Side-chain substitutions in a minibinder against a ribonuclease R winged-helix domain protein

The target was a ribonuclease R winged-helix domain-containing protein from Bacillales.

Target sequence: MHGDFQNNFIRTHLLYHANQQAISAREILEEVNSHGYNVTEEKIEKQLSHLAAENFLSTADSSYMITDSGKKELESVQKHLKPLYEEVGRN

Starting minibinder: MTEEEKEDLKLIEEYEKKVEEKAKKILKKYGSDAPQDVKFSFILLFLLIRAYKKLLKKVKSKKIKKEVKKERKRLIKMRKFMVKLALQSQ

Predicted complex (target, then binder):
Amino acid sequence: MHGDFQNNFIRTHLLYHANQQAISAREILEEVNSHGYNVTEEKIEKQLSHLAAENFLSTADSSYMITDSGKKELESVQKHLKPLYEEVGRN
Amino acid sequence: MTEEEKEDLKLIEEYEKKVEEKAKKILKKYGSDAPQDVKFSFILLFLLIRAYKKLLKKVKSKKIKKEVKKERKRLIKMRKFMVKLALQSQ
């Protein structure tokens, strides 16, 4: 099985929450894992730092805020997934 | 590991490979524009959930069946969020 395929969902999940309020790995850990990811705080921090390096988030003191570029990325994911849901969700 | 468990794991691998190939074909129908990785993962998520349901009827080991059930339930939780996200516009 693709061991890393869920990283794309984790990234998207982090952008979704950062769009609502500033987040940290510690604060969001339980929420992320409630969706079945089963990842460590360290894994989440790594994903947050990757998003910051891509300029999708800005960071201060391990707190991450979404940027305009991050908002556009989240919107792009939502826009492209909607027709895929119509394709794969039919069965 | 028992021989029954080895057979079940091989069957699971075969199903997962077929699902991956099908996901690639579906992805090609939707072009090459970004974000390709999340699009592929989304398709694969739906197909894996269905494949594991079929596998629950085919795997023989009680231990392996329990693991497939657990993994399928985990993926269903991911699907619930990703569908919510895909249908939400803000």

All structures and outcomes here were computed, and none was confirmed by experiment.

The first mutant, F42M+M82K, gave a large predicted loss of binding. The binder's Phe42 had lain against the target's Leu81, Leu84, Tyr85 and Val88, and methionine kept only Leu81 and Tyr85. Lysine at 82 hydrogen-bonded to the target's Tyr37 and still met Phe9, but lost Thr12. Reduced hydrophobic packing at either position could have been responsible. The starting sequence remained the working design.

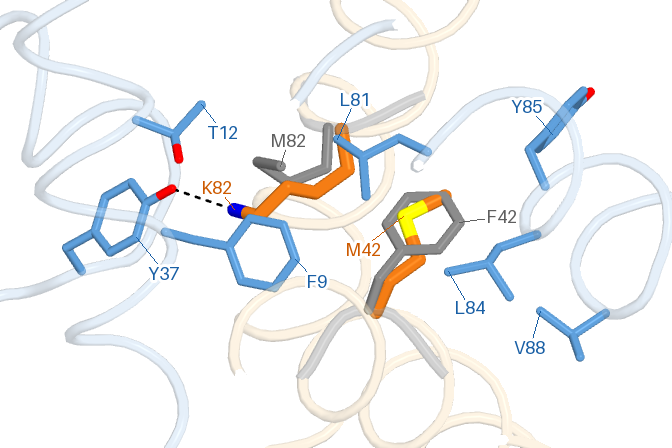
F42M+M82K near the target's Phe9, Tyr37, Leu84 and Val88, with old side chains gray, new ones orange and target residues blue. Only one of the repeated predictions is pictured each time, with dashes for its possible hydrogen bonds; only those that persist from model to model count as bonds in the text.

P35K+F46M+A86V was expected to bind about as tightly as the working design, and was not kept. Lysine preserved the loop proline's contacts with the target's Val77 and His80 and added a salt bridge to Glu73. Met46 covered the same patch as phenylalanine, while Val86 added the target's Lys82. Salt bridges exposed to water often contribute little, which may have applied here.

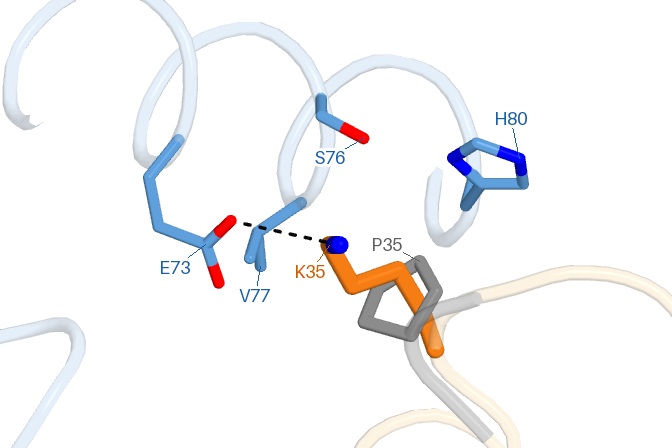
P35K with the target's Glu73, Val77 and His80.

For K29A+K39F+L75I, the model expected binding to fall, and the mutant was dropped. Alanine removed the salt bridge to the target's Glu87, and the binder's neighboring Tyr30 also lost hold of that glutamate. Phe39 added the target's Leu81, but Ile75 did not maintain leucine's contact with Phe5. Losing the attachment to Glu87 was a plausible cause, though not an isolated one.

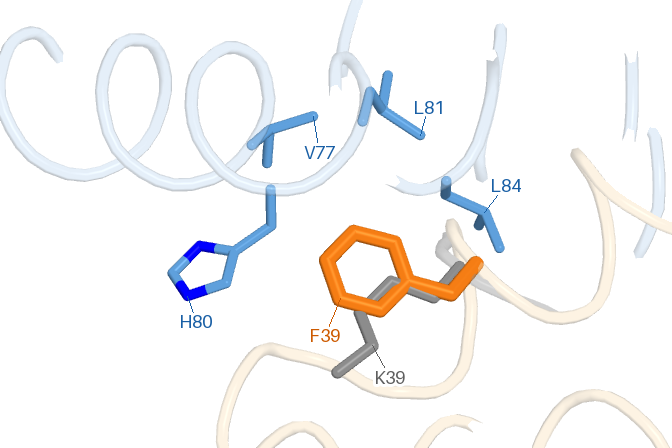
K39F with the target's His80, Leu81 and Leu84.

After F46M alone, the binder was predicted to bind as before. Methionine rested against the target's Tyr85, Val88 and Gly89 just as phenylalanine had, suggesting that a sizeable nonpolar side chain sufficed here without a ring. The working design retained Phe46.

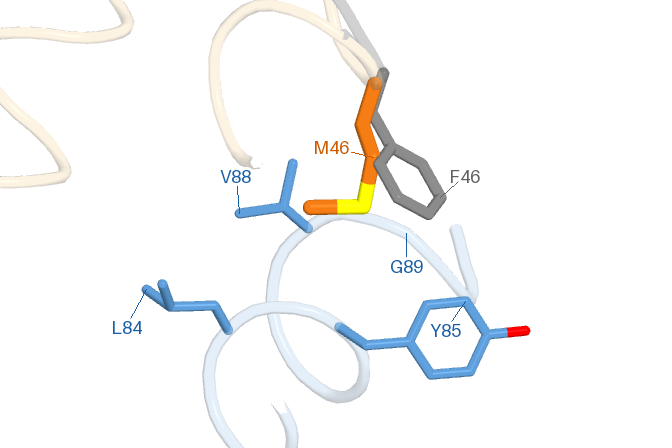
F46M with the target's Tyr85, Val88 and Gly89.

The outcome of M78I+V83T was a predicted gain in binding. In the binder's third helix, isoleucine exchanged methionine's contact with the target's Gln6 for one with Phe9, keeping Tyr37 and a backbone hydrogen bond to His35. Thr83 met the target's Tyr85 as valine had. A branched hydrophobic side chain may have fitted well between Phe9 and Tyr37, but neither substitution was tested separately. This became the working design.

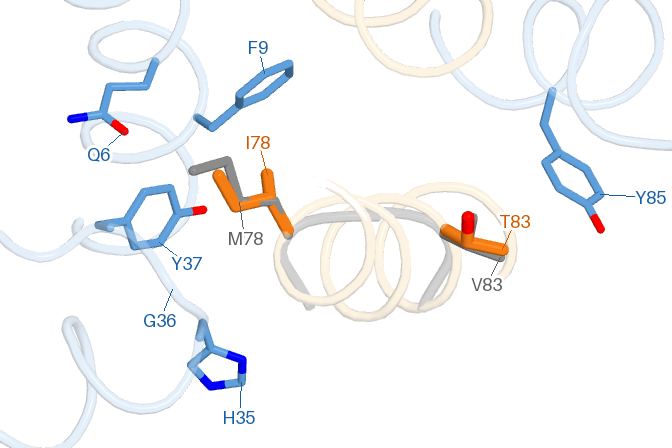
M78I+V83T with the target's Gln6, Phe9, Tyr37 and Tyr85.

One would expect L48F+M82G to bind far more weakly than the working design, and it was discarded. Phe48 kept the target's Phe5 and added His2. Glycine, however, lost methionine's contact with the target's Thr12 and only grazed Phe9. Glycine also tends to destabilize helices. Together with the M82K mutant, this suggested that position 82 needed nonpolar bulk.

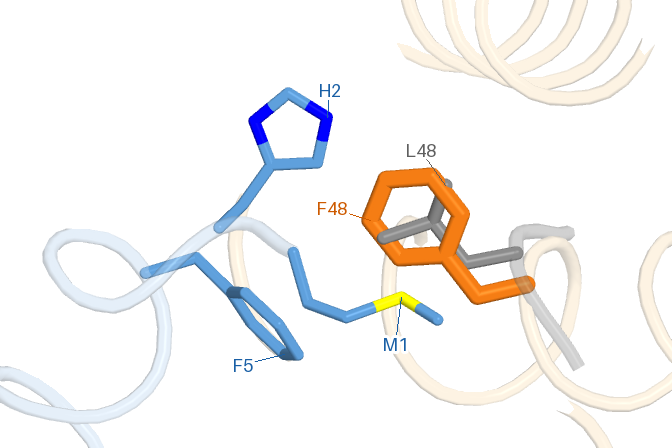
L48F with the target's Met1, His2 and Phe5.

For E71Q+R74Q, predicted binding held, and the working design stayed unchanged. Neither side chain at 71 engaged the target consistently. Gln74 gave up arginine's hydrogen bond to the target's Gln6 but preserved the one to the Gly36 backbone, so the positive charge appeared dispensable.

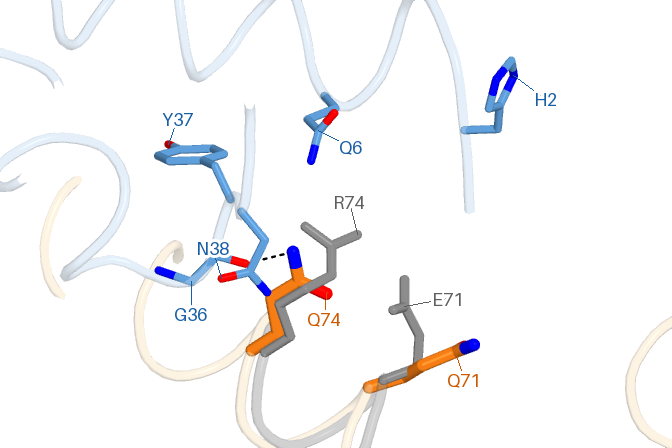
E71Q+R74Q with the target's Gln6, Gly36 and Tyr37.

After I26T+L45I+R74L, the binder was predicted to bind much more loosely, and the mutant was set aside. The smaller, polar Thr26 only brushed the target's Val88, which isoleucine had rested against. Ile45 still met the target's Phe5 and Phe9. Leu74 stayed beside the target's Gly36 but, unlike arginine or glutamine, could not hydrogen-bond to its backbone. That difference may have mattered, as may the changes at 26 and 45.

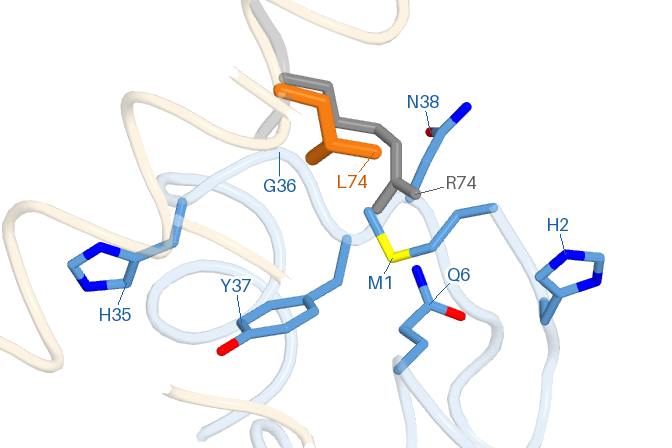
R74L with the target's Gln6, Gly36 and Tyr37.

L44R+R50K produced no real change in predicted binding and was not adopted. Arg44 lay against the target's Phe5 as leucine had, presumably using the nonpolar stem of its side chain. Lys50 lost arginine's hydrogen bond to the backbone of the target's Val88, a bond that therefore seemed nonessential.

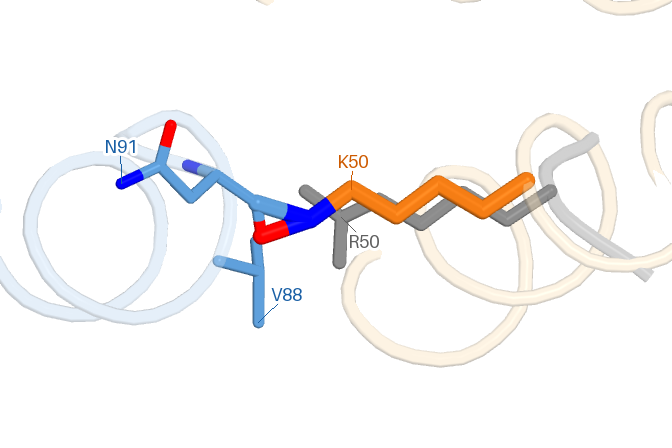
R50K with the target's Val88 and Asn91.

E16Q+E71D+L85A was expected to bind more weakly than the working design and was dropped. Positions 16 and 71 had little or no contact with the target before or after. The binder's Leu85, by contrast, had spanned the target's Thr12, Tyr16 and Gln78. Alanine retained only the Tyr16 contact and a backbone hydrogen bond to Gln78, making the shortened side chain the likeliest cause.

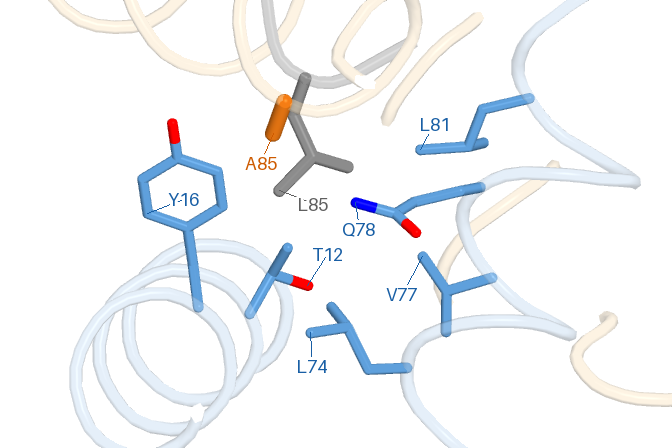
L85A with the target's Thr12, Tyr16 and Gln78.

For K29Y+L87Y, the model expected binding to fall sharply, so neither substitution was kept. Tyr87 preserved leucine's contact with the target's Tyr85 and added Lys82. Tyr29 forfeited the salt bridge to the target's Glu87 and found no replacement. The K29A mutant had lost the same bridge, which pointed to a role for Lys29, although the contacts did not explain why this drop was larger.

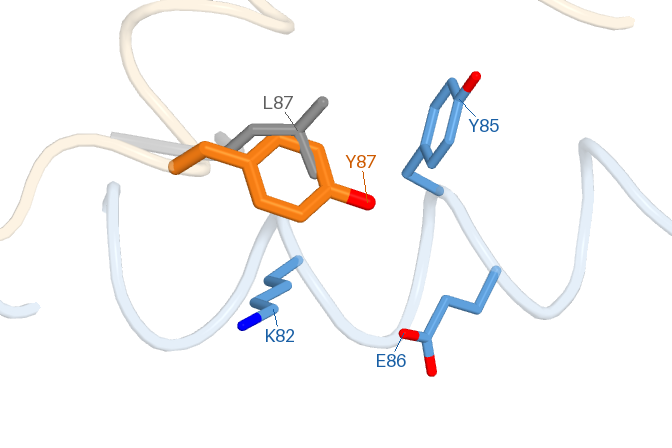
L87Y with the target's Lys82, Tyr85 and Glu86.

After P35H, the binder was predicted to bind more tightly. In the loop between the binder's first and second helices, histidine kept proline's contacts with the target's Val77 and His80 while also touching and hydrogen-bonding to Ser76. Its ring can supply both a packing surface and a polar partner, which perhaps suited this spot better than the flexible lysine tried earlier. The predicted gain belonged to this substitution alone, and it joined the working design.

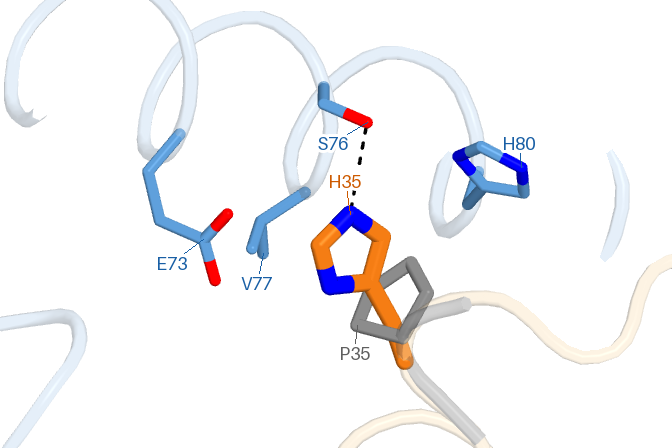
P35H with the target's Ser76, Val77 and His80.

Y30F+K39R+E71A left predicted binding essentially unchanged and was not carried forward. Phe30 lay along the target's Pro83, Leu84 and Glu87 as tyrosine had, so the hydroxyl seemed unnecessary. Arg39, long like lysine, still reached the target's His80 and Leu84. Position 71 again had no lasting contact.

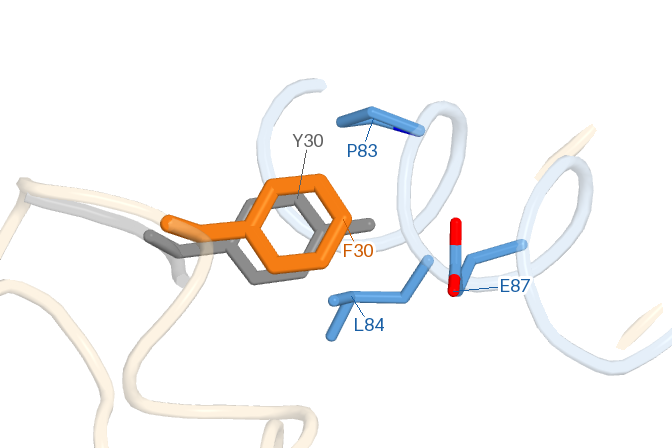
Y30F with the target's Pro83, Leu84 and Glu87.

One would expect I49V to bind about as tightly as the working design. Neither isoleucine nor valine at this position in the second helix engaged the target, so removing a methyl group probably mattered little. Ile49 stayed.

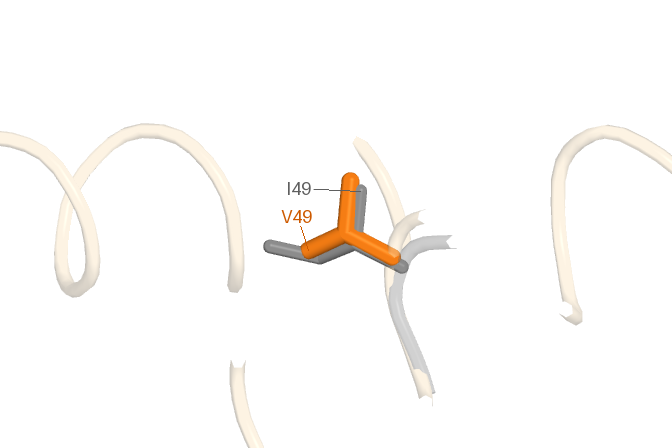
I49V, with no target residue near enough to be drawn.

For L45F+Y52F+Q88S, predicted binding fell, and the mutant was discarded. The binder's Leu45 had sat against the target's Phe5 and Phe9, whereas phenylalanine met Gln6 and Phe9. Phe52 picked up the target's His2, and position 88 remained marginal. Since the L45I mutant had also fared poorly, leucine's shape may have suited this site best, but both comparisons included other substitutions.

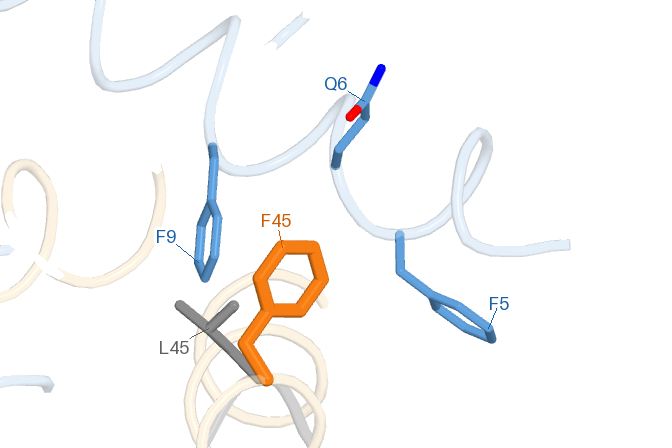
L45F with the target's Phe5, Gln6 and Phe9.

After K39V, the binder was expected to bind more loosely, so Lys39 was retained. Lysine had stretched across the target's His80 and Leu84, while the short, branched valine met only Leu84. Making this position hydrophobic was evidently not enough, and reach seemed to matter.

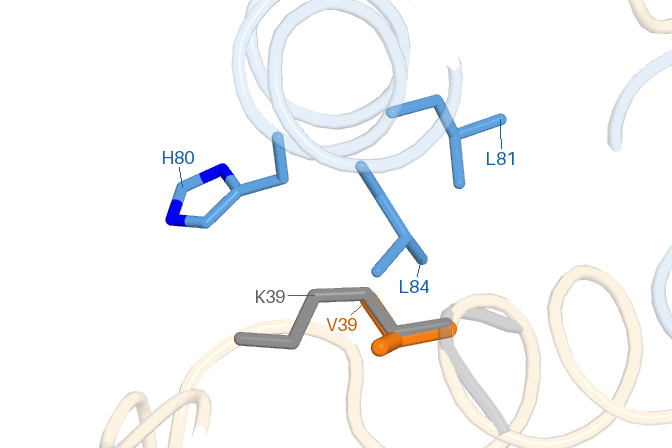
K39V with the target's His80, Leu81 and Leu84.

The outcome of K39M+L48I+L75N was a predicted gain in binding, and the mutant became the working design. Methionine spanned the target's His80 and Leu84 with roughly lysine's reach but no charge. Ile48 kept the target's Phe5 and lost Met1. Asn75 traded leucine's contact with Phe5 for a hydrogen bond to the target's Gln6. The nonpolar span and the new bond were both plausible contributors, and the credit could not be divided.

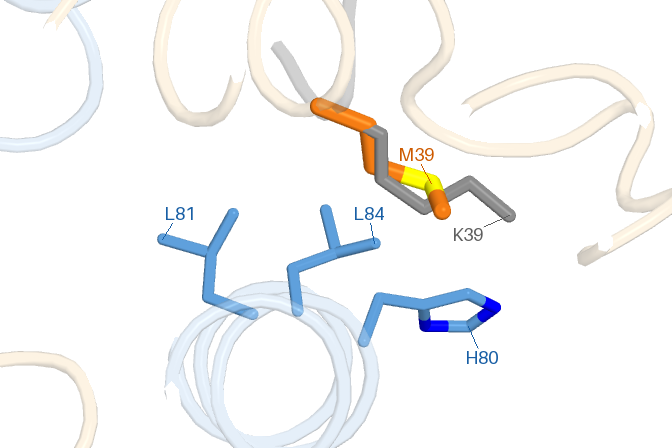
K39M with the target's His80, Leu81 and Leu84.

The best design overall thus carried P35H+K39M+L48I+L75N+M78I+V83T. It was predicted to bind far better than the starting design, with a confidently modelled interface.

Final minibinder: MTEEEKEDLKLIEEYEKKVEEKAKKILKKYGSDAHQDVMFSFILLFLIIRAYKKLLKKVKSKKIKKEVKKERKRNIKIRKFMTKLALQSQ

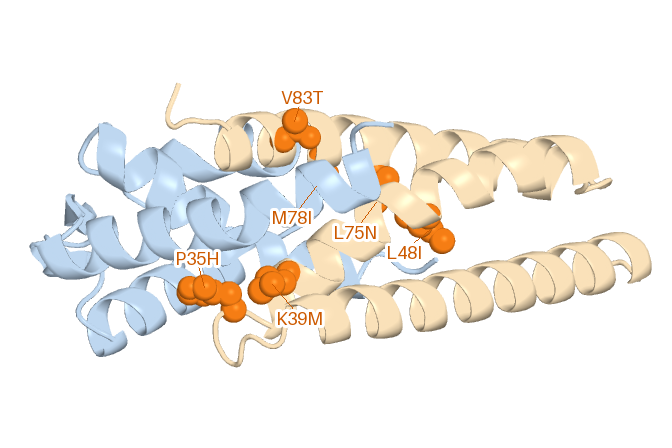
The final complex, with the target pale blue, the binder pale orange and side chains that differ from the start shown as orange spheres.

For this target, the predictions favored broad hydrophobic coverage. The binder's Leu45, Ile78 and Met82 gathered around the target's Phe9, with Leu45 also meeting Phe5. The binder's Phe42 linked Phe9 to the target's Leu81, Leu84 and Tyr85, and the binder's Leu85 covered the target's Thr12, Tyr16 and Gln78. Position 46 accepted either phenylalanine or methionine, while position 39 appeared to need a long, slender side chain reaching the target's His80 and Leu84.

Around that core, the favored polar partners were binder Lys29 for target Glu87, binder His35 for target Ser76, a hydrogen-bond donor at 74 for the target's Gly36 backbone, and possibly binder Asn75 for target Gln6. Positions 30, 44, 49, 50 and 71 tolerated some variation.

The predictions argued against valine at 39 and, less certainly because the substitutions came in groups, against replacing Lys29, Phe42, Leu45 or Met82, shortening Leu85, or making position 74 nonpolar. Added contacts alone did not guarantee better predicted binding, and the favored substitutions largely preserved the existing packing while refining it.